# Antibody Fv design against a Staphylococcus LSM domain protein

Target sequence: MYLYDYIGKNVKVETNDGRTFEGRAIGVDDDDDNESGYYSLNIKLNKKDNFIIDLDEPEITSIEIIN

Starting Fv, numbered sequentially along each chain: VH: QVQLQQSGPELVRPGVSVKISCKGSGYNFAGYLLHWVKQSHAESLEWIGVIIPVDGEANYNQKFKDKATMTVDISSSTAYLELARLTSEDSAIYYCARPTVIGMAFAYWGQGTLVTVSS VL: DIVMTQTPKFLLVSAGDKVTITCKASQSVKQYVTWYQQKPGQSPKLLIYYAKTRAAGVPDRFTGSGYGTDFTFTISTVQAEDLAVYFCQQRKERPPTFGGGTKVEIK

All structures and changes in binding are computed, not measured.

## Around target Tyr2

After heavy-chain Y32H/M104F, predicted affinity is higher, and this variant becomes the current lead. In CDR-H3, Met104 packed only on target Tyr2, while the broader Phe ring also reaches Leu3 and Glu57. His32, in CDR-H1, gives up a hydrogen bond to target Ser62 and only grazes Ile63 and Glu64.

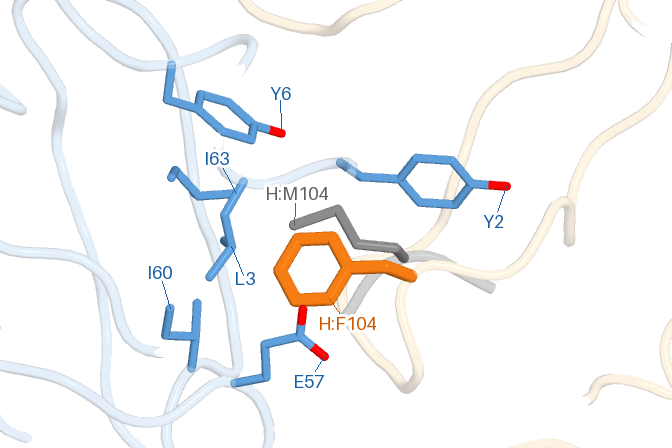
Heavy-chain M104F near target Tyr2, Leu3 and Glu57, with the old side chain gray, the new one orange and target residues blue. Dashes in these pictures mark polar contacts in a single prediction; the description keeps to bonds found in a majority of the models.

The binding outlook for light-chain R91H/P96G is likely negative. Both CDR-L3 residues packed on target Tyr2, and Arg91 also formed a salt bridge with target Glu57. The shorter His merely brushes Met1, Gly makes no lasting contact, and heavy-chain Phe104 loses Leu3.

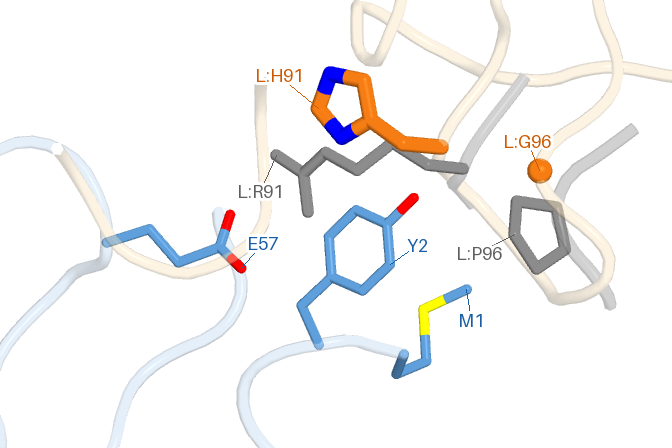
Light-chain R91H/P96G near target Met1, Tyr2 and Glu57.

Heavy-chain V50L with light-chain R94A leaves the predicted hold on the target far looser. Arg94 paired with target Asp5, which Val50 only skimmed. Lost charge pairing or crowding by Leu could be responsible, but the variant has no reliable pose to explain it.

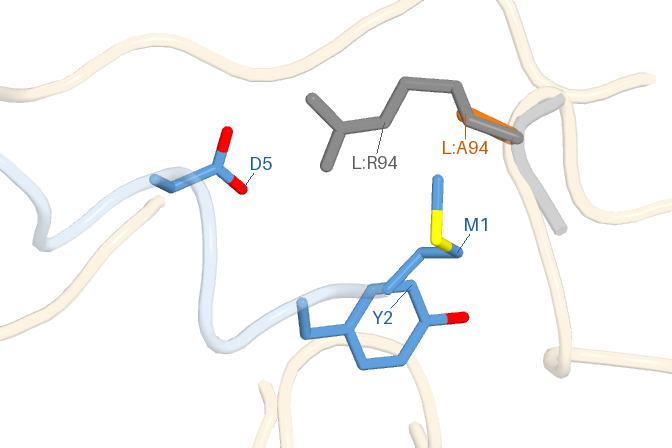
Light-chain R94A, overlaid on the earlier pose, near target Met1, Tyr2 and Asp5.

Heavy-chain F104N with light-chain Y32S is predicted to compromise affinity. The small, polar Asn only grazes target Tyr2 and Tyr6. In CDR-L1, Ser loses Tyr32's hydrogen bonds to target Asp31 and the Tyr39 backbone, along with its packing on Asp31, Tyr38 and Tyr39. Either ring's loss could be costly.

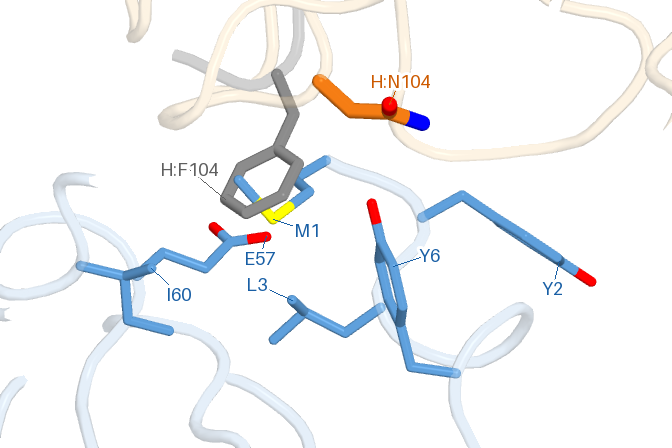
Heavy-chain F104N near target Tyr2, Leu3, Tyr6 and Glu57.

## Light-chain tyrosines and the CDR3 loops

Light-chain Y50F likely makes a looser binder than the current lead. The CDR-L2 ring still packs on target Tyr38 and Pro58 but cannot hydrogen-bond to Glu57. Light-chain Tyr32 switches its hydrogen bond from Asp31 to Glu57, and Arg91 loses its salt bridge, so the hydroxyl appears to organize a polar network.

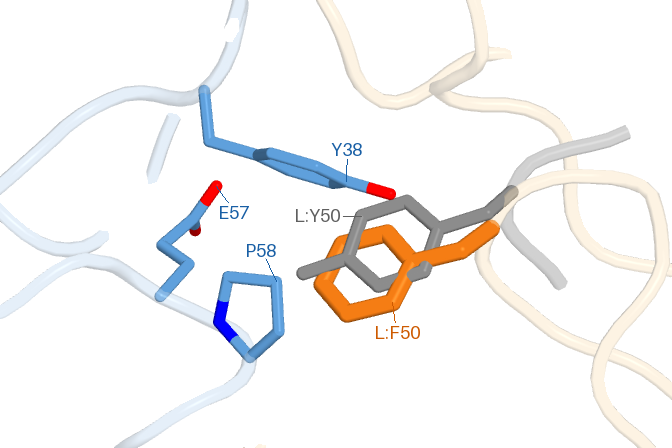
Light-chain Y50F near target Tyr38, Glu57 and Pro58.

With heavy-chain V101S and light-chain P96F, the modelled complex seems more loosely bound. Val101 lay across target Thr61, Ser62 and Ile63, whereas Ser reaches only Ser62. Phe96 packs on Tyr2 as Pro did, so its extra bulk finds no new partner.

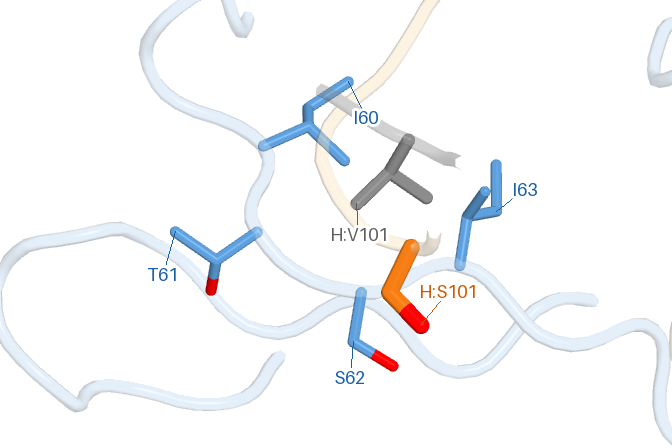
Heavy-chain V101S near target Thr61, Ser62 and Ile63.

After heavy-chain F106R and light-chain P96E, computed affinity is lower. Pro96 packed on target Tyr2 and Phe106 grazed it, but neither replacement keeps a stable contact. Light-chain Arg91 also loses its salt bridge. Charges may be poorly accommodated in this largely nonpolar spot.

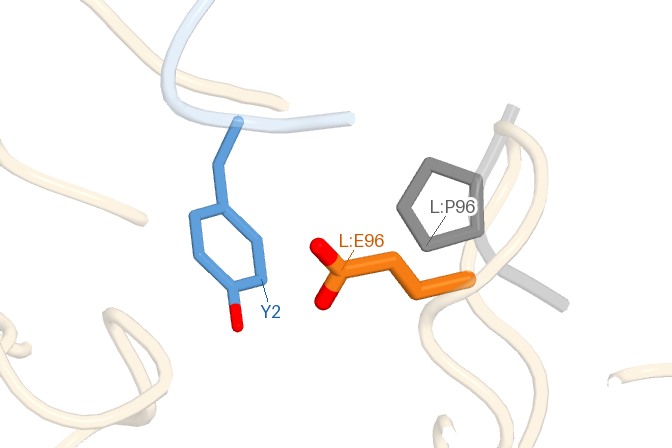
Light-chain P96E near target Tyr2.

For heavy-chain E57L with light-chain Y32K, the binding outlook is likely negative. Leu drops the CDR-H2 salt bridge to target Lys9. Lys32 pairs with target Asp31 and still packs on Tyr39, but gives up the Tyr38 packing and the backbone hydrogen bond. The new charge pair apparently cannot cover these losses.

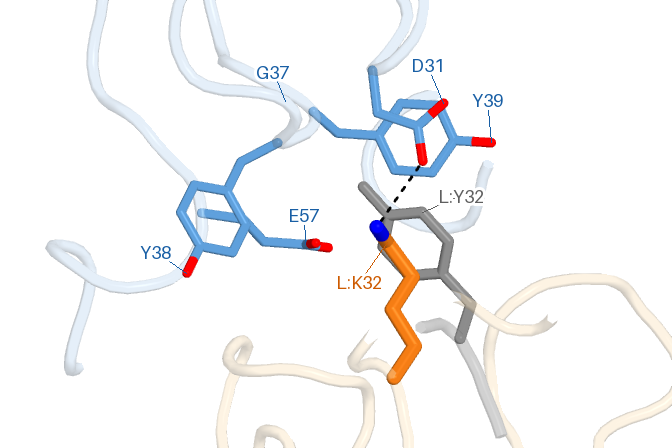
Light-chain Y32K near target Asp31, Tyr38 and Tyr39.

## The heavy-chain CDR3

Heavy-chain P99L tightens the predicted hold and becomes the current lead. Pro had no persistent target contact, while the longer Leu packs on Tyr2, plausibly filling space beside its ring. Elsewhere in the heavy chain, His35 now also packs on Tyr2, Asn59 hydrogen-bonds to Asp5, and Ile102 meets Thr61.

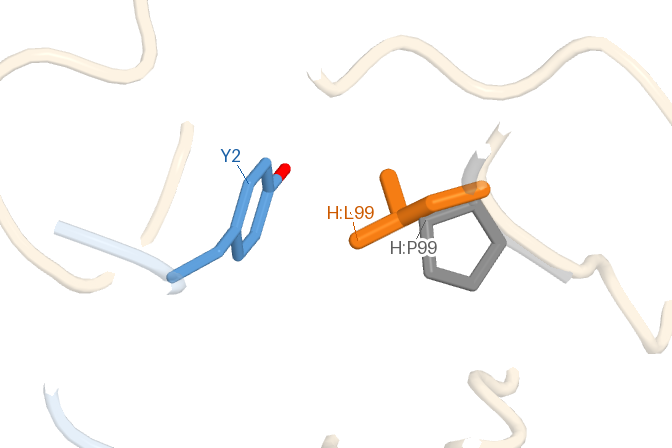
Heavy-chain P99L near target Tyr2.

The heavy-chain F104L swap is expected to reduce affinity. Leu retains none of Phe's packing on target Tyr2, Leu3 and Glu57, and the recent Asn59 and Ile102 contacts disappear. Hydrophobicity alone seems insufficient here, and the ring's size and flat shape probably matter.

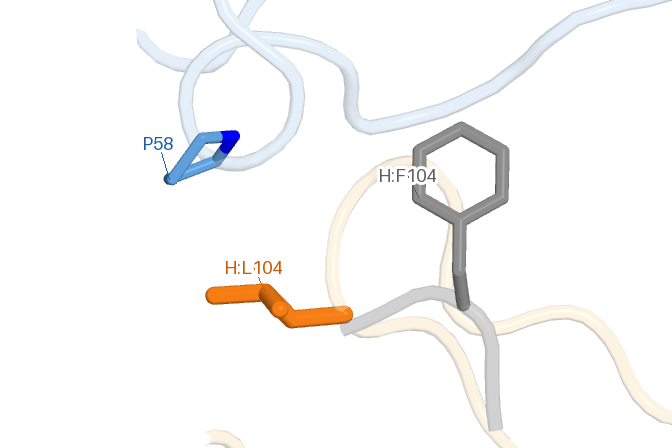
Heavy-chain F104L near target Pro58, with the old binder overlaid on the new pose.

## The acidic loop and the outer contacts

Heavy-chain L33I with light-chain K30R likely gives a looser binder. Ile keeps Leu33's packing on target Asp5 but loses Tyr6. Lys30 paired with target Asp31 and Asp32, whereas Arg pairs with Asp30 and Asp32 and hydrogen-bonds to the Gly37 backbone. Light-chain Tyr32 also loses its bond to Asp31. Even these conservative swaps rearrange the contacts.

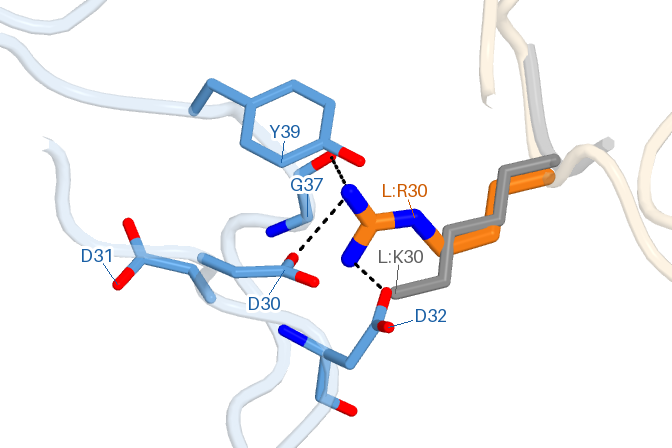
Light-chain K30R near target Asp30, Asp31, Asp32 and Gly37.

With light-chain K92R, the complex seems more loosely bound in the prediction. Arg keeps the salt bridge to target Asp31 and a backbone hydrogen bond with Tyr39, and adds a bridge to Asp32. However, it loses Lys92's packing on Asp31 and Tyr39 and a second hydrogen bond to Tyr39. Close fit seems to outweigh an extra charge pair.

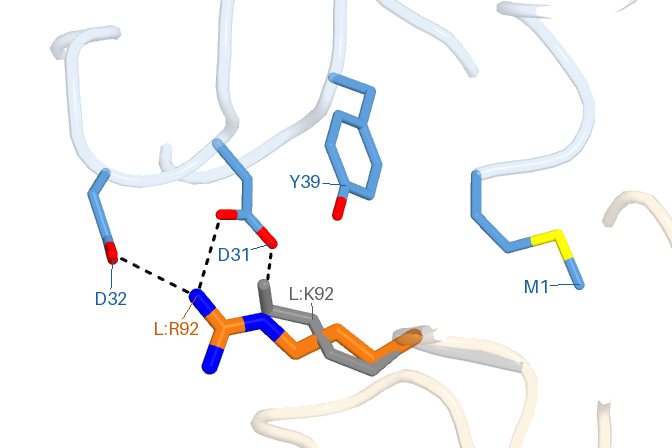
Light-chain K92R near target Asp31, Asp32 and Tyr39.

After heavy-chain H32Y, predicted affinity is about the same, and the current lead keeps His. Either ring packs on target Glu64. This reversion suggests that M104F supplied the first variant's gain, although Leu99 is now present too.

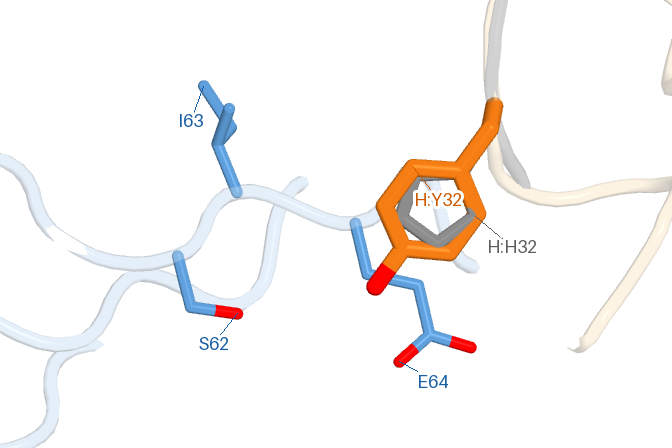
Heavy-chain H32Y near target Ser62, Ile63 and Glu64.

The binding outlook for heavy-chain L99I with light-chain Q31P is likely negative. Ile still packs on target Tyr2. Pro cannot replace Gln31's hydrogen bond to the target Gly37 backbone and only brushes Tyr38, where Gln packed. That is the more visible loss, though the swaps are not tested separately.

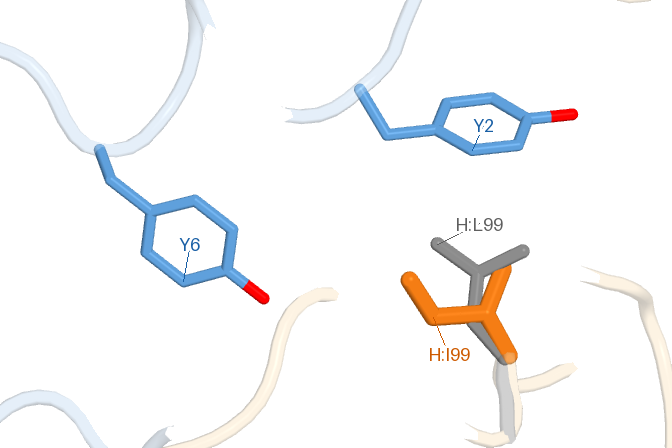
Heavy-chain L99I near target Tyr2 and Tyr6.

Heavy-chain E57Y with light-chain K92W loosens the predicted hold. Tyr forfeits the salt bridge to target Lys9. Trp still packs on Tyr39 and keeps the backbone hydrogen bond, but cannot pair with Asp31, and light-chain Lys30 loses Asp31 too. Added packing by heavy-chain Phe104 on Ile60 and Ile63 apparently does not compensate.

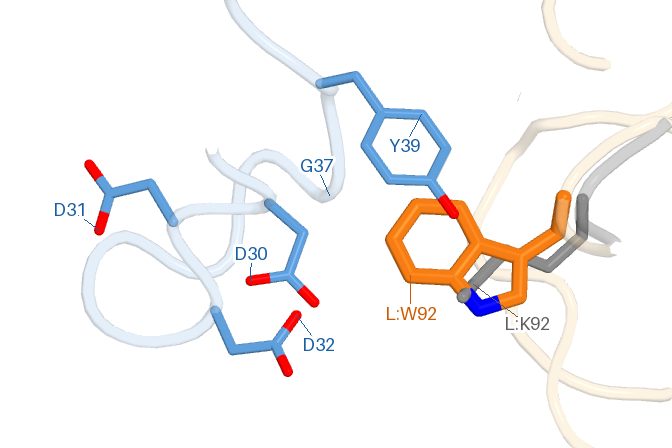
Light-chain K92W near target Asp31, Asp32 and Tyr39.

## The CDR3 loops and light-chain CDR1

The heavy-chain L99K swap is predicted to compromise affinity severely. The binder adopts a different pose, in which Lys pairs with target Asp29 and Asp54 instead of packing on Tyr2. A charge is probably unwelcome in the nonpolar space Leu filled.

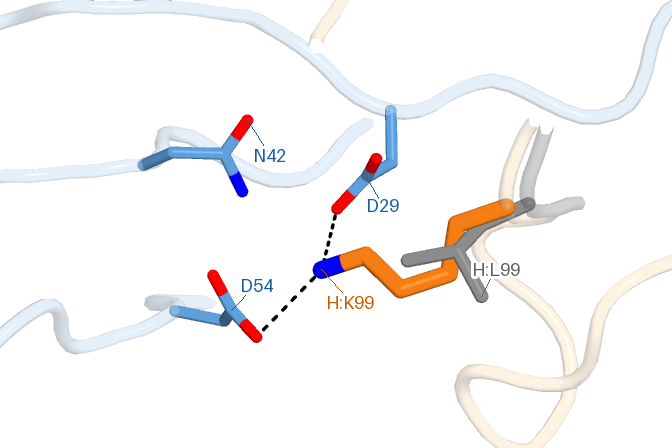
Heavy-chain L99K near target Asp29 and Asp54, with the old binder overlaid on the new pose.

Heavy-chain I102P with light-chain E93K likely makes a tighter binder, and the variant becomes the current lead. Ile102 packed on target Thr61, while Pro only skims Pro58, Ile60 and Thr61. Light-chain position 93 grazes Met1 either way. The contacts do not explain the gain, but Pro may stiffen CDR-H3, and Lys may suit this acidic target better than Glu.

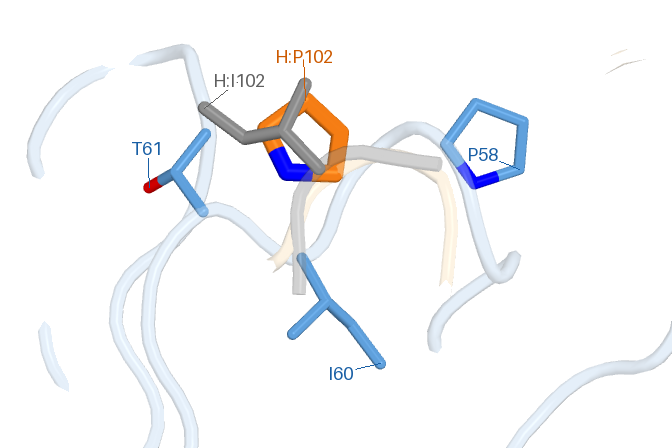
Heavy-chain I102P near target Pro58, Ile60 and Thr61.

With light-chain Y32F/R94N, the modelled complex seems more loosely bound. Phe keeps the packing on target Asp31, Tyr38 and Tyr39 but loses the hydrogen bonds to Asp31 and the Tyr39 backbone. Asn still packs on Met1 but lacks Arg94's salt bridge to Asp5. Packing alone appears insufficient for this pair.

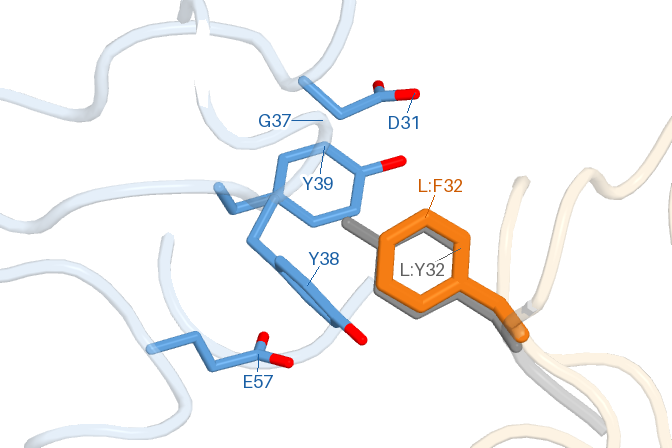
Light-chain Y32F near target Asp31, Tyr38 and Tyr39.

## What the target wants

The best design carries heavy-chain Y32H/P99L/I102P/M104F and light-chain E93K. It is predicted to bind far better than the starting Fv, with a confidently modelled interface.

Final sequence: VH: QVQLQQSGPELVRPGVSVKISCKGSGYNFAGHLLHWVKQSHAESLEWIGVIIPVDGEANYNQKFKDKATMTVDISSSTAYLELARLTSEDSAIYYCARLTVPGFAFAYWGQGTLVTVSS VL: DIVMTQTPKFLLVSAGDKVTITCKASQSVKQYVTWYQQKPGQSPKLLIYYAKTRAAGVPDRFTGSGYGTDFTFTISTVQAEDLAVYFCQQRKKRPPTFGGGTKVEIK

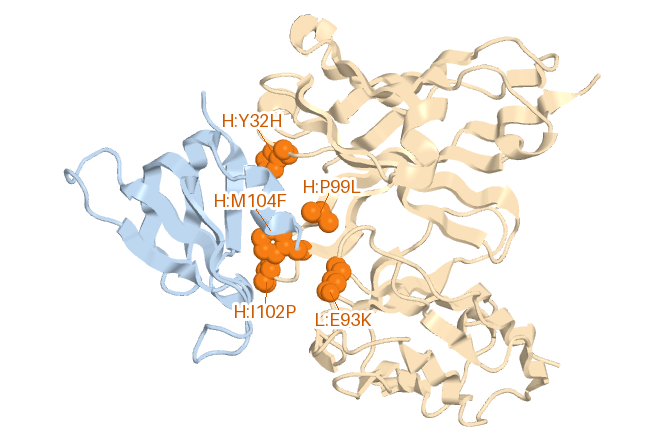
The final complex, with the target pale blue, the binder pale orange and side chains that differ from the start as orange spheres.

The predictions favor enclosing target Tyr2 with well-fitted, mostly nonpolar side chains: Leu at heavy-chain 99, Phe at heavy-chain 104 and Pro at light-chain 96. Heavy-chain Val101 extends the packing over target Ile60 to Ile63. Heavy-chain 32 accepts His or Tyr, and heavy-chain Pro102 and light-chain Lys93 are favored as a pair.

Around this center, the predictions favor matched polar partners. In the light chain, Arg91 and the Tyr50 hydroxyl hold target Glu57, and Arg94 pairs with Asp5. Light-chain Lys30, Gln31, Tyr32 and Lys92 engage target Asp31, Asp32 and Gly37 to Tyr39. Heavy-chain Asp55 and Glu57 meet target Lys9. Many of these preferences rest on paired swaps, so their individual weights are uncertain.

The predictions most clearly disfavor Lys at heavy-chain 99, Leu in place of the ring at heavy-chain 104, loss of the light-chain Tyr50 hydroxyl, and trading light-chain Lys92's close fit for an extra salt bridge.